Designing a minibinder against a bacterial DUF3024 protein

The starting design is a 93-residue minibinder that rests its first helix and first strand against a bacterial DUF3024 domain-containing protein. All the structures and binding effects described here are computed rather than measured.

Target sequence: MRMLNVLKAFQSIVKTYTVELFERETNCKRLKATITFIDGSKLFIKDYNFSSERKYSYHWADRYGKLIIRWDNAPHWHQLTTFPHHKHIGSSERVEPSLEIDLNSVLMFIKRQISD

Starting design: DNEYFFDLLILLDLIEEKLTENNVRFKVEPAKRKNYLKVTIYYKGESEQKYLYIKDGYVYFGNFTFPVKALDVFEEILDKVIEKLKERAKKKQ

Backbone model:
């Protein structure tokens, strides 16, 4: 999904967007970016697409830098029904299955939490 | 502070689309100067680096300046940059 389309859909909760890396190499595409939300929380985005696989990390932290939720697909949690997709809630040790597996679904989740 | 936020996203999408369809690699990253992006474009061992920023309704891309809404002008500029880069690569073969 193109970043333009995603950020348009969630513009009501976005304060700033910063690009740290956006590149296309021969066999991969990499995006590293940060969204600051209207409540001061931040989402650190790493979305790496290789020819045969995708690796991502979406790290949501409050305005003080404390972890709220980190979504990633590192293949460590074989027991989870959503393997390799999972989320860490509050700490690295607290791992749950995740239905949020891309930036759009992560932002939908965050919007629900920010929007009262 | 984010007045041209969506305009910037449109420009980045155009860079990706145009360069990908021409098999041209690229990297976009923060420049040393605040609010500037550094765009590096690669083709067969040749490269071109241009700063990108938007100010007062105008896009500054290397030595080119054009109105932020003039997307057709930006596409033409990208075509010129790609063609120049391909010519340099061909010369060195």
């Amino acid at each position: 999904m193109r970043m333009l389309n995603v950020l348009k859909a969630f513009q009501s909760i976005v304060k700033t967007y910063t690009v740290e890396l956006f590149e296309r190499e021969t066999n991969c595409k990499r995006l590293k970016a940060t969204i600051t939300f209207i409540d001061g929380s931040k989402l650190f985005i790493k979305d790496y697409n290789f020819s045969s696989e995708r690796k991502y990390s979406y790290h949501w932290a409050d305005r003080y830098g404390k972890l709220i939720i980190r979504w990633d697909n590192a293949p460590h949690w074989h027991q989870l029904t959503t393997f390799p997709h999972h989320k860490h809630i509050g700490s690295s040790e607290r791992v749950e299955p995740s239905l949020e597996i891309d930036l759009n679904s992560v932002l939908m989740f965050i919007k629900r939490q920010i929007s009262d | 502070d984010n007045e041209y936020f969506f305009d910037l996203l449109i420009l980045l999408d155009l860079i990706e689309e145009k360069l990908t369809e021409n098999n041209v690699r690229f990297k976009v990253e923060p420049a040393k100067r605040k609010n500037y992006l550094k765009v590096t474009i690669y083709y067969k061992g040749e490269s071109e680096q241009k700063y990108l920023y938007i100010k007062d309704g105008y896009v500054y891309f290397g030595n080119f300046t054009f109105p932020v809404k003039a997307l057709d002008v930006f596409e033409e500029i990208l075509d010129k940059v790609i063609e120049k880069l391909k010519e340099r690569a061909k010369k060195k073969q």

On the binder's helix, Phe5, Phe6, Leu9 and Ile10 cover a largely hydrophobic patch around target Leu4, Leu7 and Tyr17. Further along, binder Asp13 and Glu16 form salt bridges with target Arg2 and Lys29, respectively. The binder's strand runs beside a target strand, with backbone hydrogen bonds from Phe26 to target Arg24 and from Val28 to target Phe22. Each new design is made from, and compared with, the best so far, called the reference.

The first design changes Glu16 to Gln. The glutamate lies against target Phe22 while pairing with target Lys29. The predicted outcome is a large loss of affinity, and the binder can no longer be placed with confidence. Glutamine is similar in size but uncharged, which suggests that the salt bridge matters.

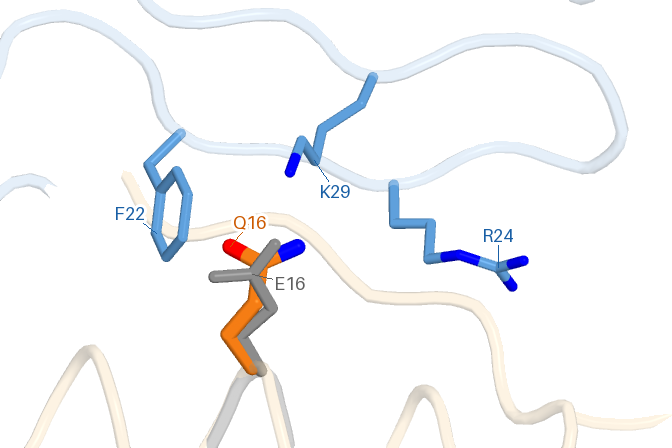
Glu16 to Gln, laid onto the reference pose near target Phe22, Arg24 and Lys29, with the old side chain gray, the new one orange and target residues blue. The close-ups each come from a single predicted structure, whose polar contacts are dashed; some don't hold up in repeat predictions, and the text doesn't count them.

Next comes Phe26 to Leu, on the binder's strand, where the phenylalanine touches target Phe22, Glu23 and Arg24. This variant shows much poorer predicted binding. Leucine keeps the backbone hydrogen bond but packs only against Phe22. The pose also shifts: the binder's helix picks up some new contacts, while its Leu9 leaves target Leu7 and Tyr17. The broad ring probably helps position the whole binder.

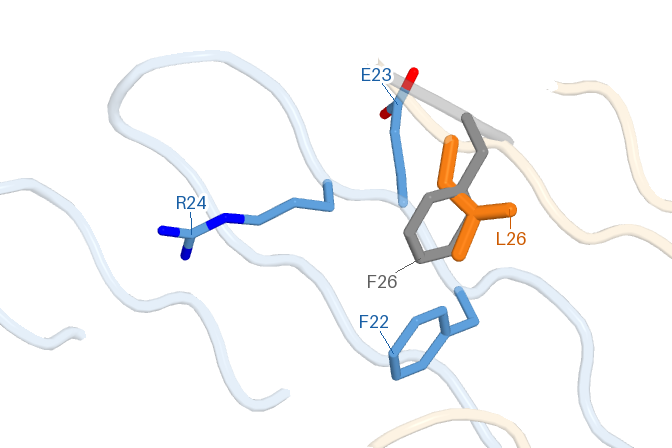
Phe26 to Leu, beside target Phe22, Glu23 and Arg24.

Another design changes Phe26 to Ser, again removing the ring from target residues 22 to 24. The replacement is predicted to reduce affinity sharply, and no reliable pose emerges. Serine has the same backbone groups to offer, so strand pairing seems insufficient without side-chain packing.

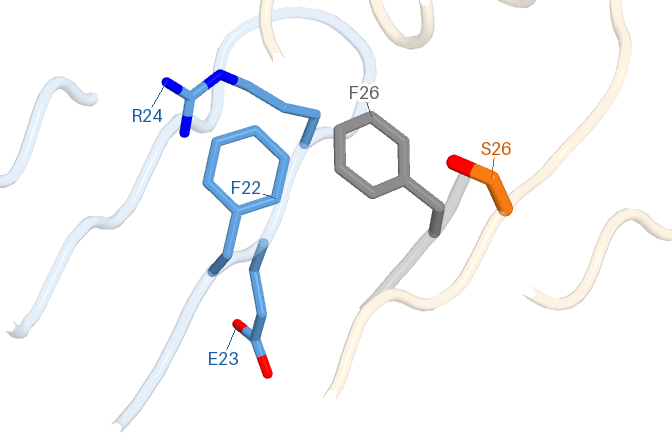
Phe26 to Ser, beside target Phe22, Glu23 and Arg24.

Further along the strand, Pro30 to Leu replaces a residue that sits against target Val19 and Glu20. The prediction is a large loss of affinity, with no dependable placement of the binder. Proline is compact and restricts the backbone, and either property may suit this spot better than a longer, more flexible leucine.

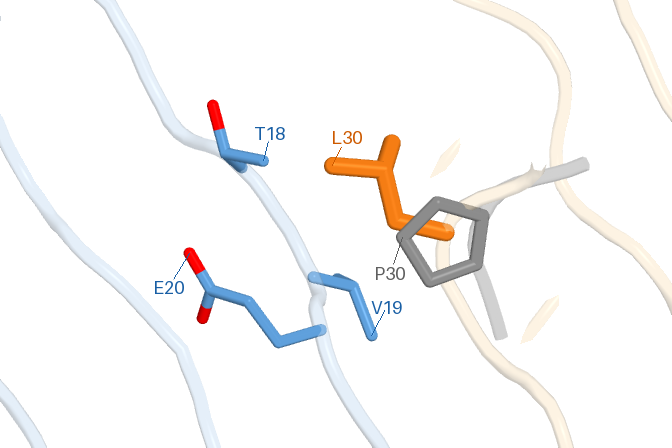
Pro30 to Leu, near target Thr18, Val19 and Glu20.

Val28 to Tyr alters the residue that both packs against target Phe22 and bonds to its backbone. The variant shows far poorer computed binding, and its pose is uncertain. Valine's short, branched side chain suits a strand, and a tyrosine ring may be too bulky to let the two backbones meet.

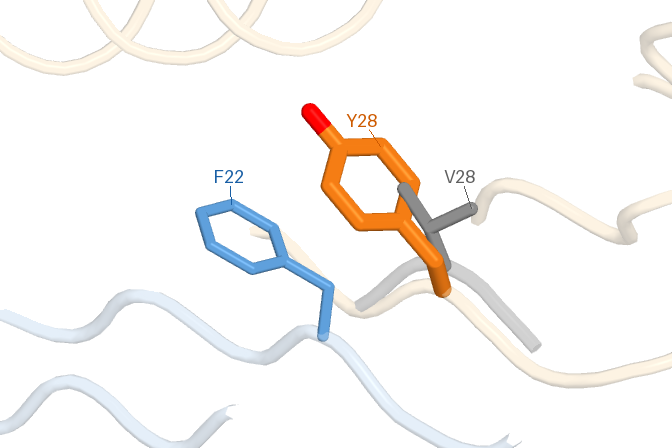
Val28 to Tyr, next to target Phe22.

Back on the helix, Phe6 to Met replaces a ring that touches target Leu7, Lys8 and Gln11. The replacement is predicted to enhance affinity, and this design becomes the reference. Methionine stays on Leu7 and Lys8 but gives up Gln11. The contacts alone do not explain the gain, though a flexible side chain may settle more easily against the target's helix.

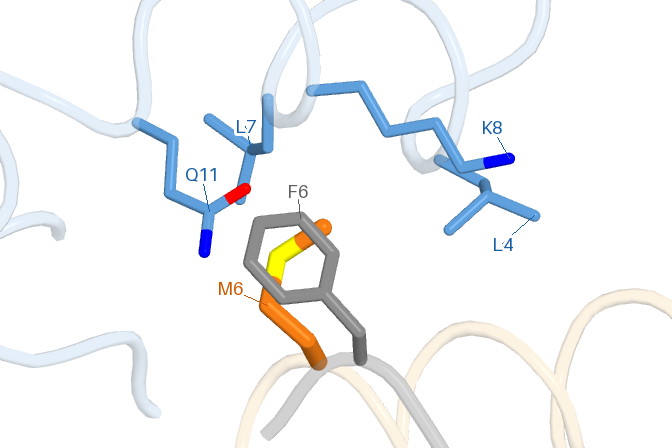
Phe6 to Met, among target Leu4, Leu7, Lys8 and Gln11.

The next design combines Asp1 to His, Ile10 to Trp and Phe26 to Arg. Asp1 only grazes target Thr16, Ile10 rests on target Leu4, and Phe26 lies along target residues 22 to 24. The predicted outcome is a large loss of affinity, without a trustworthy pose. Earlier results make the loss of Phe26 a likely contributor, but the three effects cannot be separated.

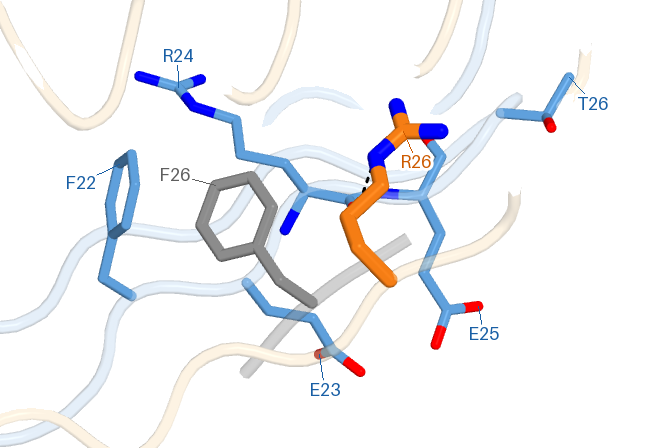
Phe26 to Arg, alongside the target stretch from Phe22 to Thr26.

Glu16 to Asp, Arg25 to Asn and Val28 to Ile are tried together. In the reference, Glu16 pairs with target Lys29, Arg25 touches target Glu25, and both Glu16 and Val28 meet target Phe22. This variant shows better predicted binding, and all three replacements carry forward.

Asp16 preserves the salt bridge, and Ile28 preserves valine's packing and backbone bond. Asn25 stays on target Glu25 while adding packing and a hydrogen bond with target Arg24. Elsewhere, binder Thr20 gains a hydrogen bond to target Lys29, and binder Phe5 loses touch with target Thr16. The set plausibly works by adding polar contacts while conserving charge and branching, though no single replacement can claim the gain.

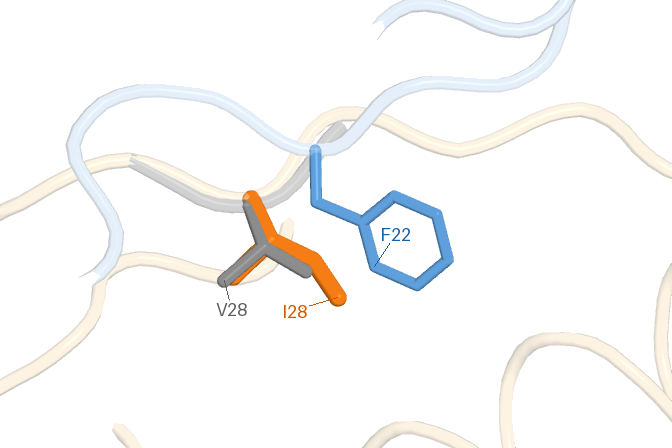
Val28 to Ile, next to target Phe22.

Three strand neighbors then change at once: Phe26 to Asn, Lys27 to His and Ile28 to Trp. The old residues cover the target from Leu21 to Arg24, with Lys27 touching Leu21 and Glu23. These replacements greatly reduce modelled affinity and leave the pose unresolved. Removing the ring at 26 and adding one at 28 both echo earlier losses, so either could be responsible, and the histidine's role is unknown.

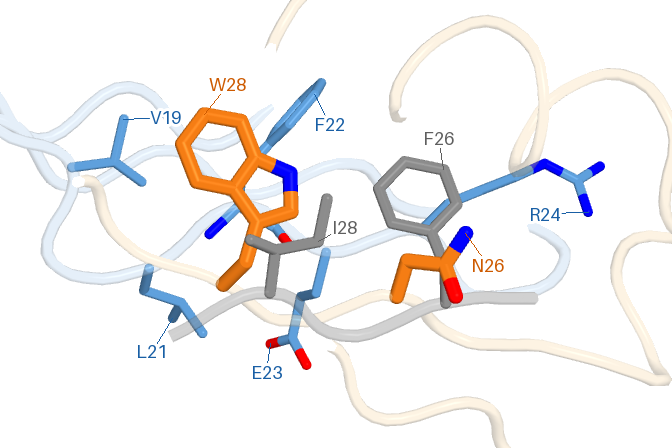
Ile28 to Trp and Phe26 to Asn, laid onto the reference pose near target Val19 and Leu21 through Arg24.

Another design makes Ile10 to Phe, Asp16 to Ser and Ile28 to Arg. Ile10 contacts target Leu4, the other two contact target Phe22, and Asp16 also pairs with target Lys29. The prediction is a large loss of affinity, with no convincing arrangement of the complex. Serine cannot form the salt bridge, and arginine brings a long, charged chain to a hydrophobic contact. Both may contribute.

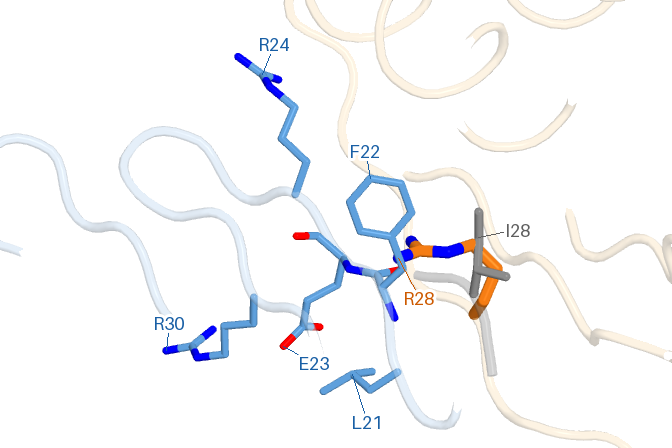
Ile28 to Arg, laid onto the reference pose near target Leu21 through Arg24 and Arg30.

Ile10 to Gln comes with Val81 to Gln and Lys90 to Ala. Ile10 sits on target Leu4, while the other two lie on the binder's second helix and make no consistent target contact. The variant shows essentially unchanged predicted binding, so the reference stays. Gln10 still reaches Leu4, binder Met6 joins it there, and binder Leu12 and Asp13 gain contacts with target Met3. Position 10 apparently tolerates a polar side chain, at least in this combination.

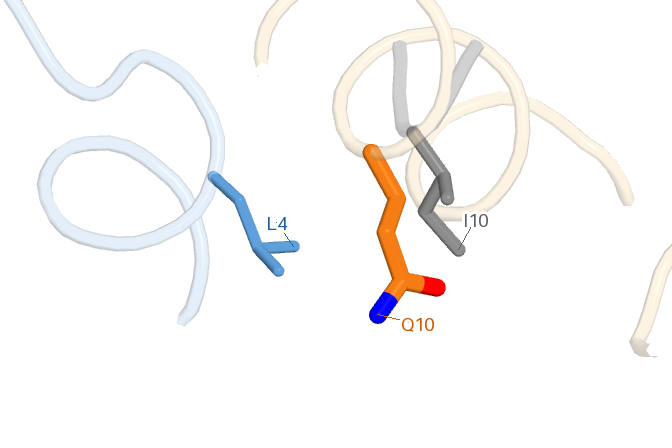
Ile10 to Gln, beside target Leu4.

The following design has Asp13 to Met, Leu19 to Gln and Asn23 to Asp. Asp13 forms the salt bridge with target Arg2, while Leu19 brushes target Arg24 and Asn23 hydrogen-bonds to it. The replacements are expected to reduce affinity steeply, and the binder's position becomes unclear. Disturbing polar contacts at both arginines may be the cause, but no replacement is isolated.

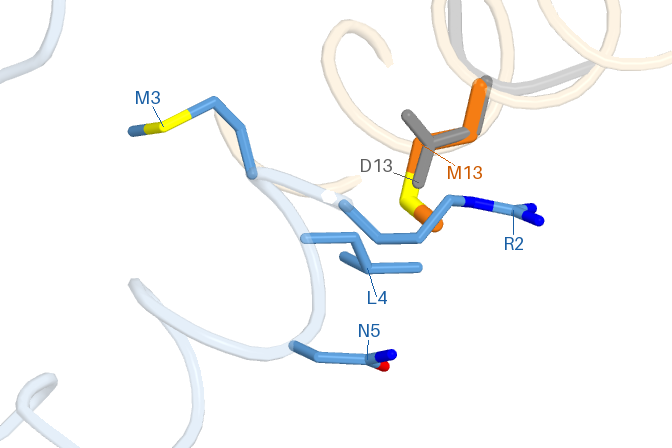
Asp13 to Met, laid onto the reference pose near target Arg2, Met3, Leu4 and Asn5.

Asn2 to Leu, Phe5 to Met and Ile10 to Met all fall on the first helix. Asn2 scarcely reaches target Thr16, Phe5 lies against target Val14 and Tyr17, and Ile10 meets target Leu4. The predicted outcome is a gain of affinity, making this the new reference.

Leu2 now packs against target Leu7 and Gln11, Met5 against target Thr16 and Tyr17, and Met10 against target Leu4. Binder Met6 also reaches Leu4, and binder Leu12 gains target Met3 and Val19, although Asp13 loses its salt bridge to target Arg2. Broader hydrophobic coverage from the set as a whole may outweigh that loss.

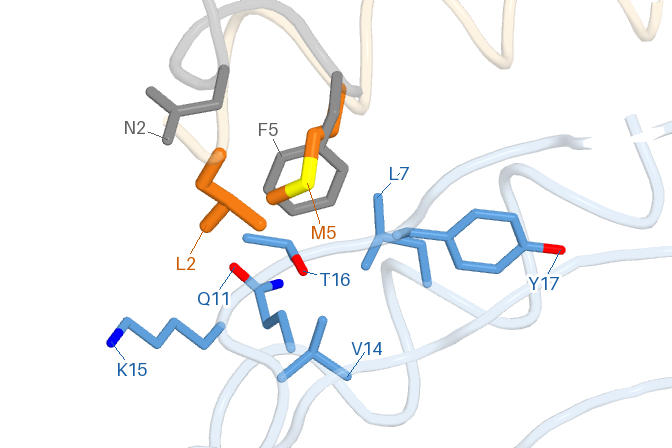
Phe5 to Met and Asn2 to Leu, near target Leu7, Gln11 and Val14 through Tyr17.

Leu9 to Arg is then combined with Phe26 to Arg and Leu37 to Phe. Leu9 nestles among target Met3, Leu4, Leu7 and Tyr17, Phe26 lines the target strand, and Leu37 just skims target Val19. This variant shows much poorer predicted binding and no reliable pose. Burying a charge at position 9 is probably costly, though losing Phe26 might account for the result by itself.

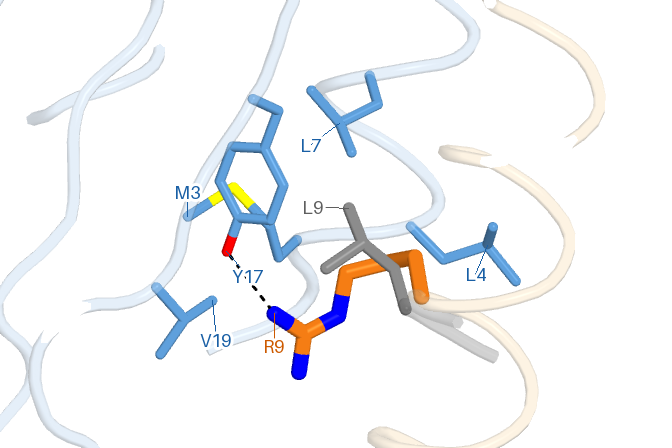
Leu9 to Arg, among target Met3, Leu4, Leu7, Tyr17 and Val19.

Glu29 to Tyr changes a strand residue in only glancing contact with target Glu20. The replacement is about neutral for predicted affinity and is not kept. Tyrosine merely brushes target Glu20 and Leu21, and binder Thr20 loses its packing against target Arg24. The ring seems too peripheral to add much.

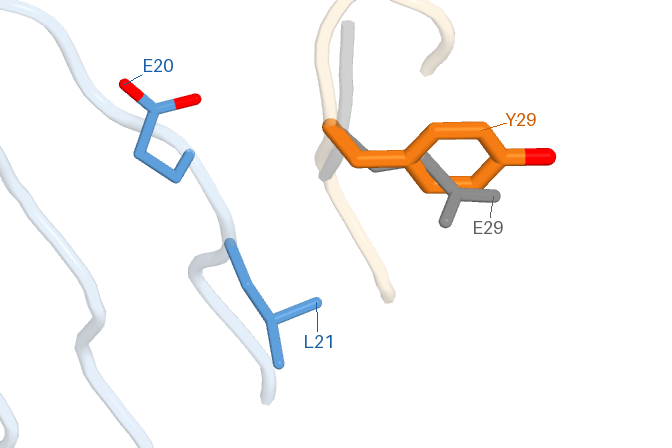
Glu29 to Tyr, near target Glu20 and Leu21.

Lys91 to Ala shortens a second-helix residue that has no lasting contact with the target. The prediction is essentially no change in affinity, and the reference stands. Alanine makes no steady contact either, as fits a position outside the interface.

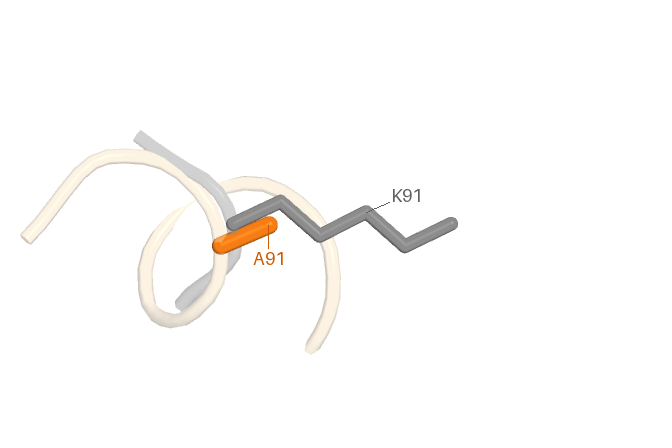
Lys91 to Ala, with no target residue close enough to draw.

The best design overall therefore carries Asn2 to Leu, Phe5 to Met, Phe6 to Met, Ile10 to Met, Glu16 to Asp, Arg25 to Asn and Val28 to Ile. Its predicted binding is far better than the starting design's, and its interface is modelled with confidence.

Final design: DLEYMMDLLMLLDLIDEKLTENNVNFKIEPAKRKNYLKVTIYYKGESEQKYLYIKDGYVYFGNFTFPVKALDVFEEILDKVIEKLKERAKKKQ

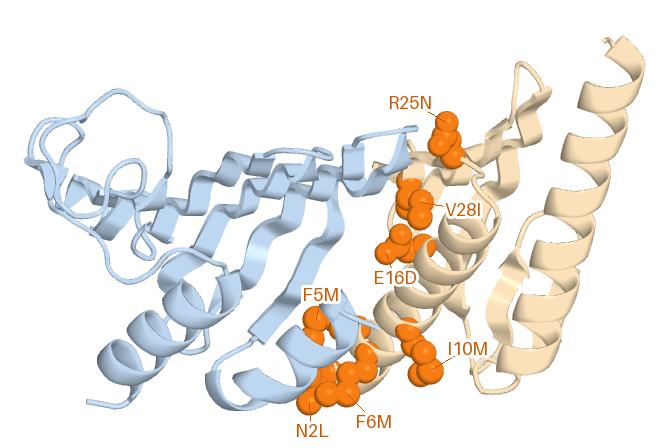
The final complex, with the target pale blue, the binder pale orange and the side chains that differ from the start as orange spheres.

Against this target, the predictions favor a helix with a broad hydrophobic face over target Met3, Leu4, Leu7 and Tyr17. Leucines at binder positions 2, 9 and 12 and methionines at 5, 6 and 10 provide it, with only Met6 shown to help on its own. They also favor an acidic residue at 16, facing target Lys29. Binder Asp13 looks worth keeping, since in the final model it hydrogen-bonds to the target backbone from Arg2 to Leu4.

On the strand, the predictions favor backbone pairing with target Phe22 and Arg24, supported by phenylalanine at binder position 26, valine or isoleucine at 28, and proline at 30. Asparagine at 25 adds a hydrogen bond to target Arg24. They argue against replacing Phe26, putting a bulky side chain at 28 or neutralizing 16, and less directly against a charge at 9. The replacements tried at position 29 and on the second helix offer little predicted benefit.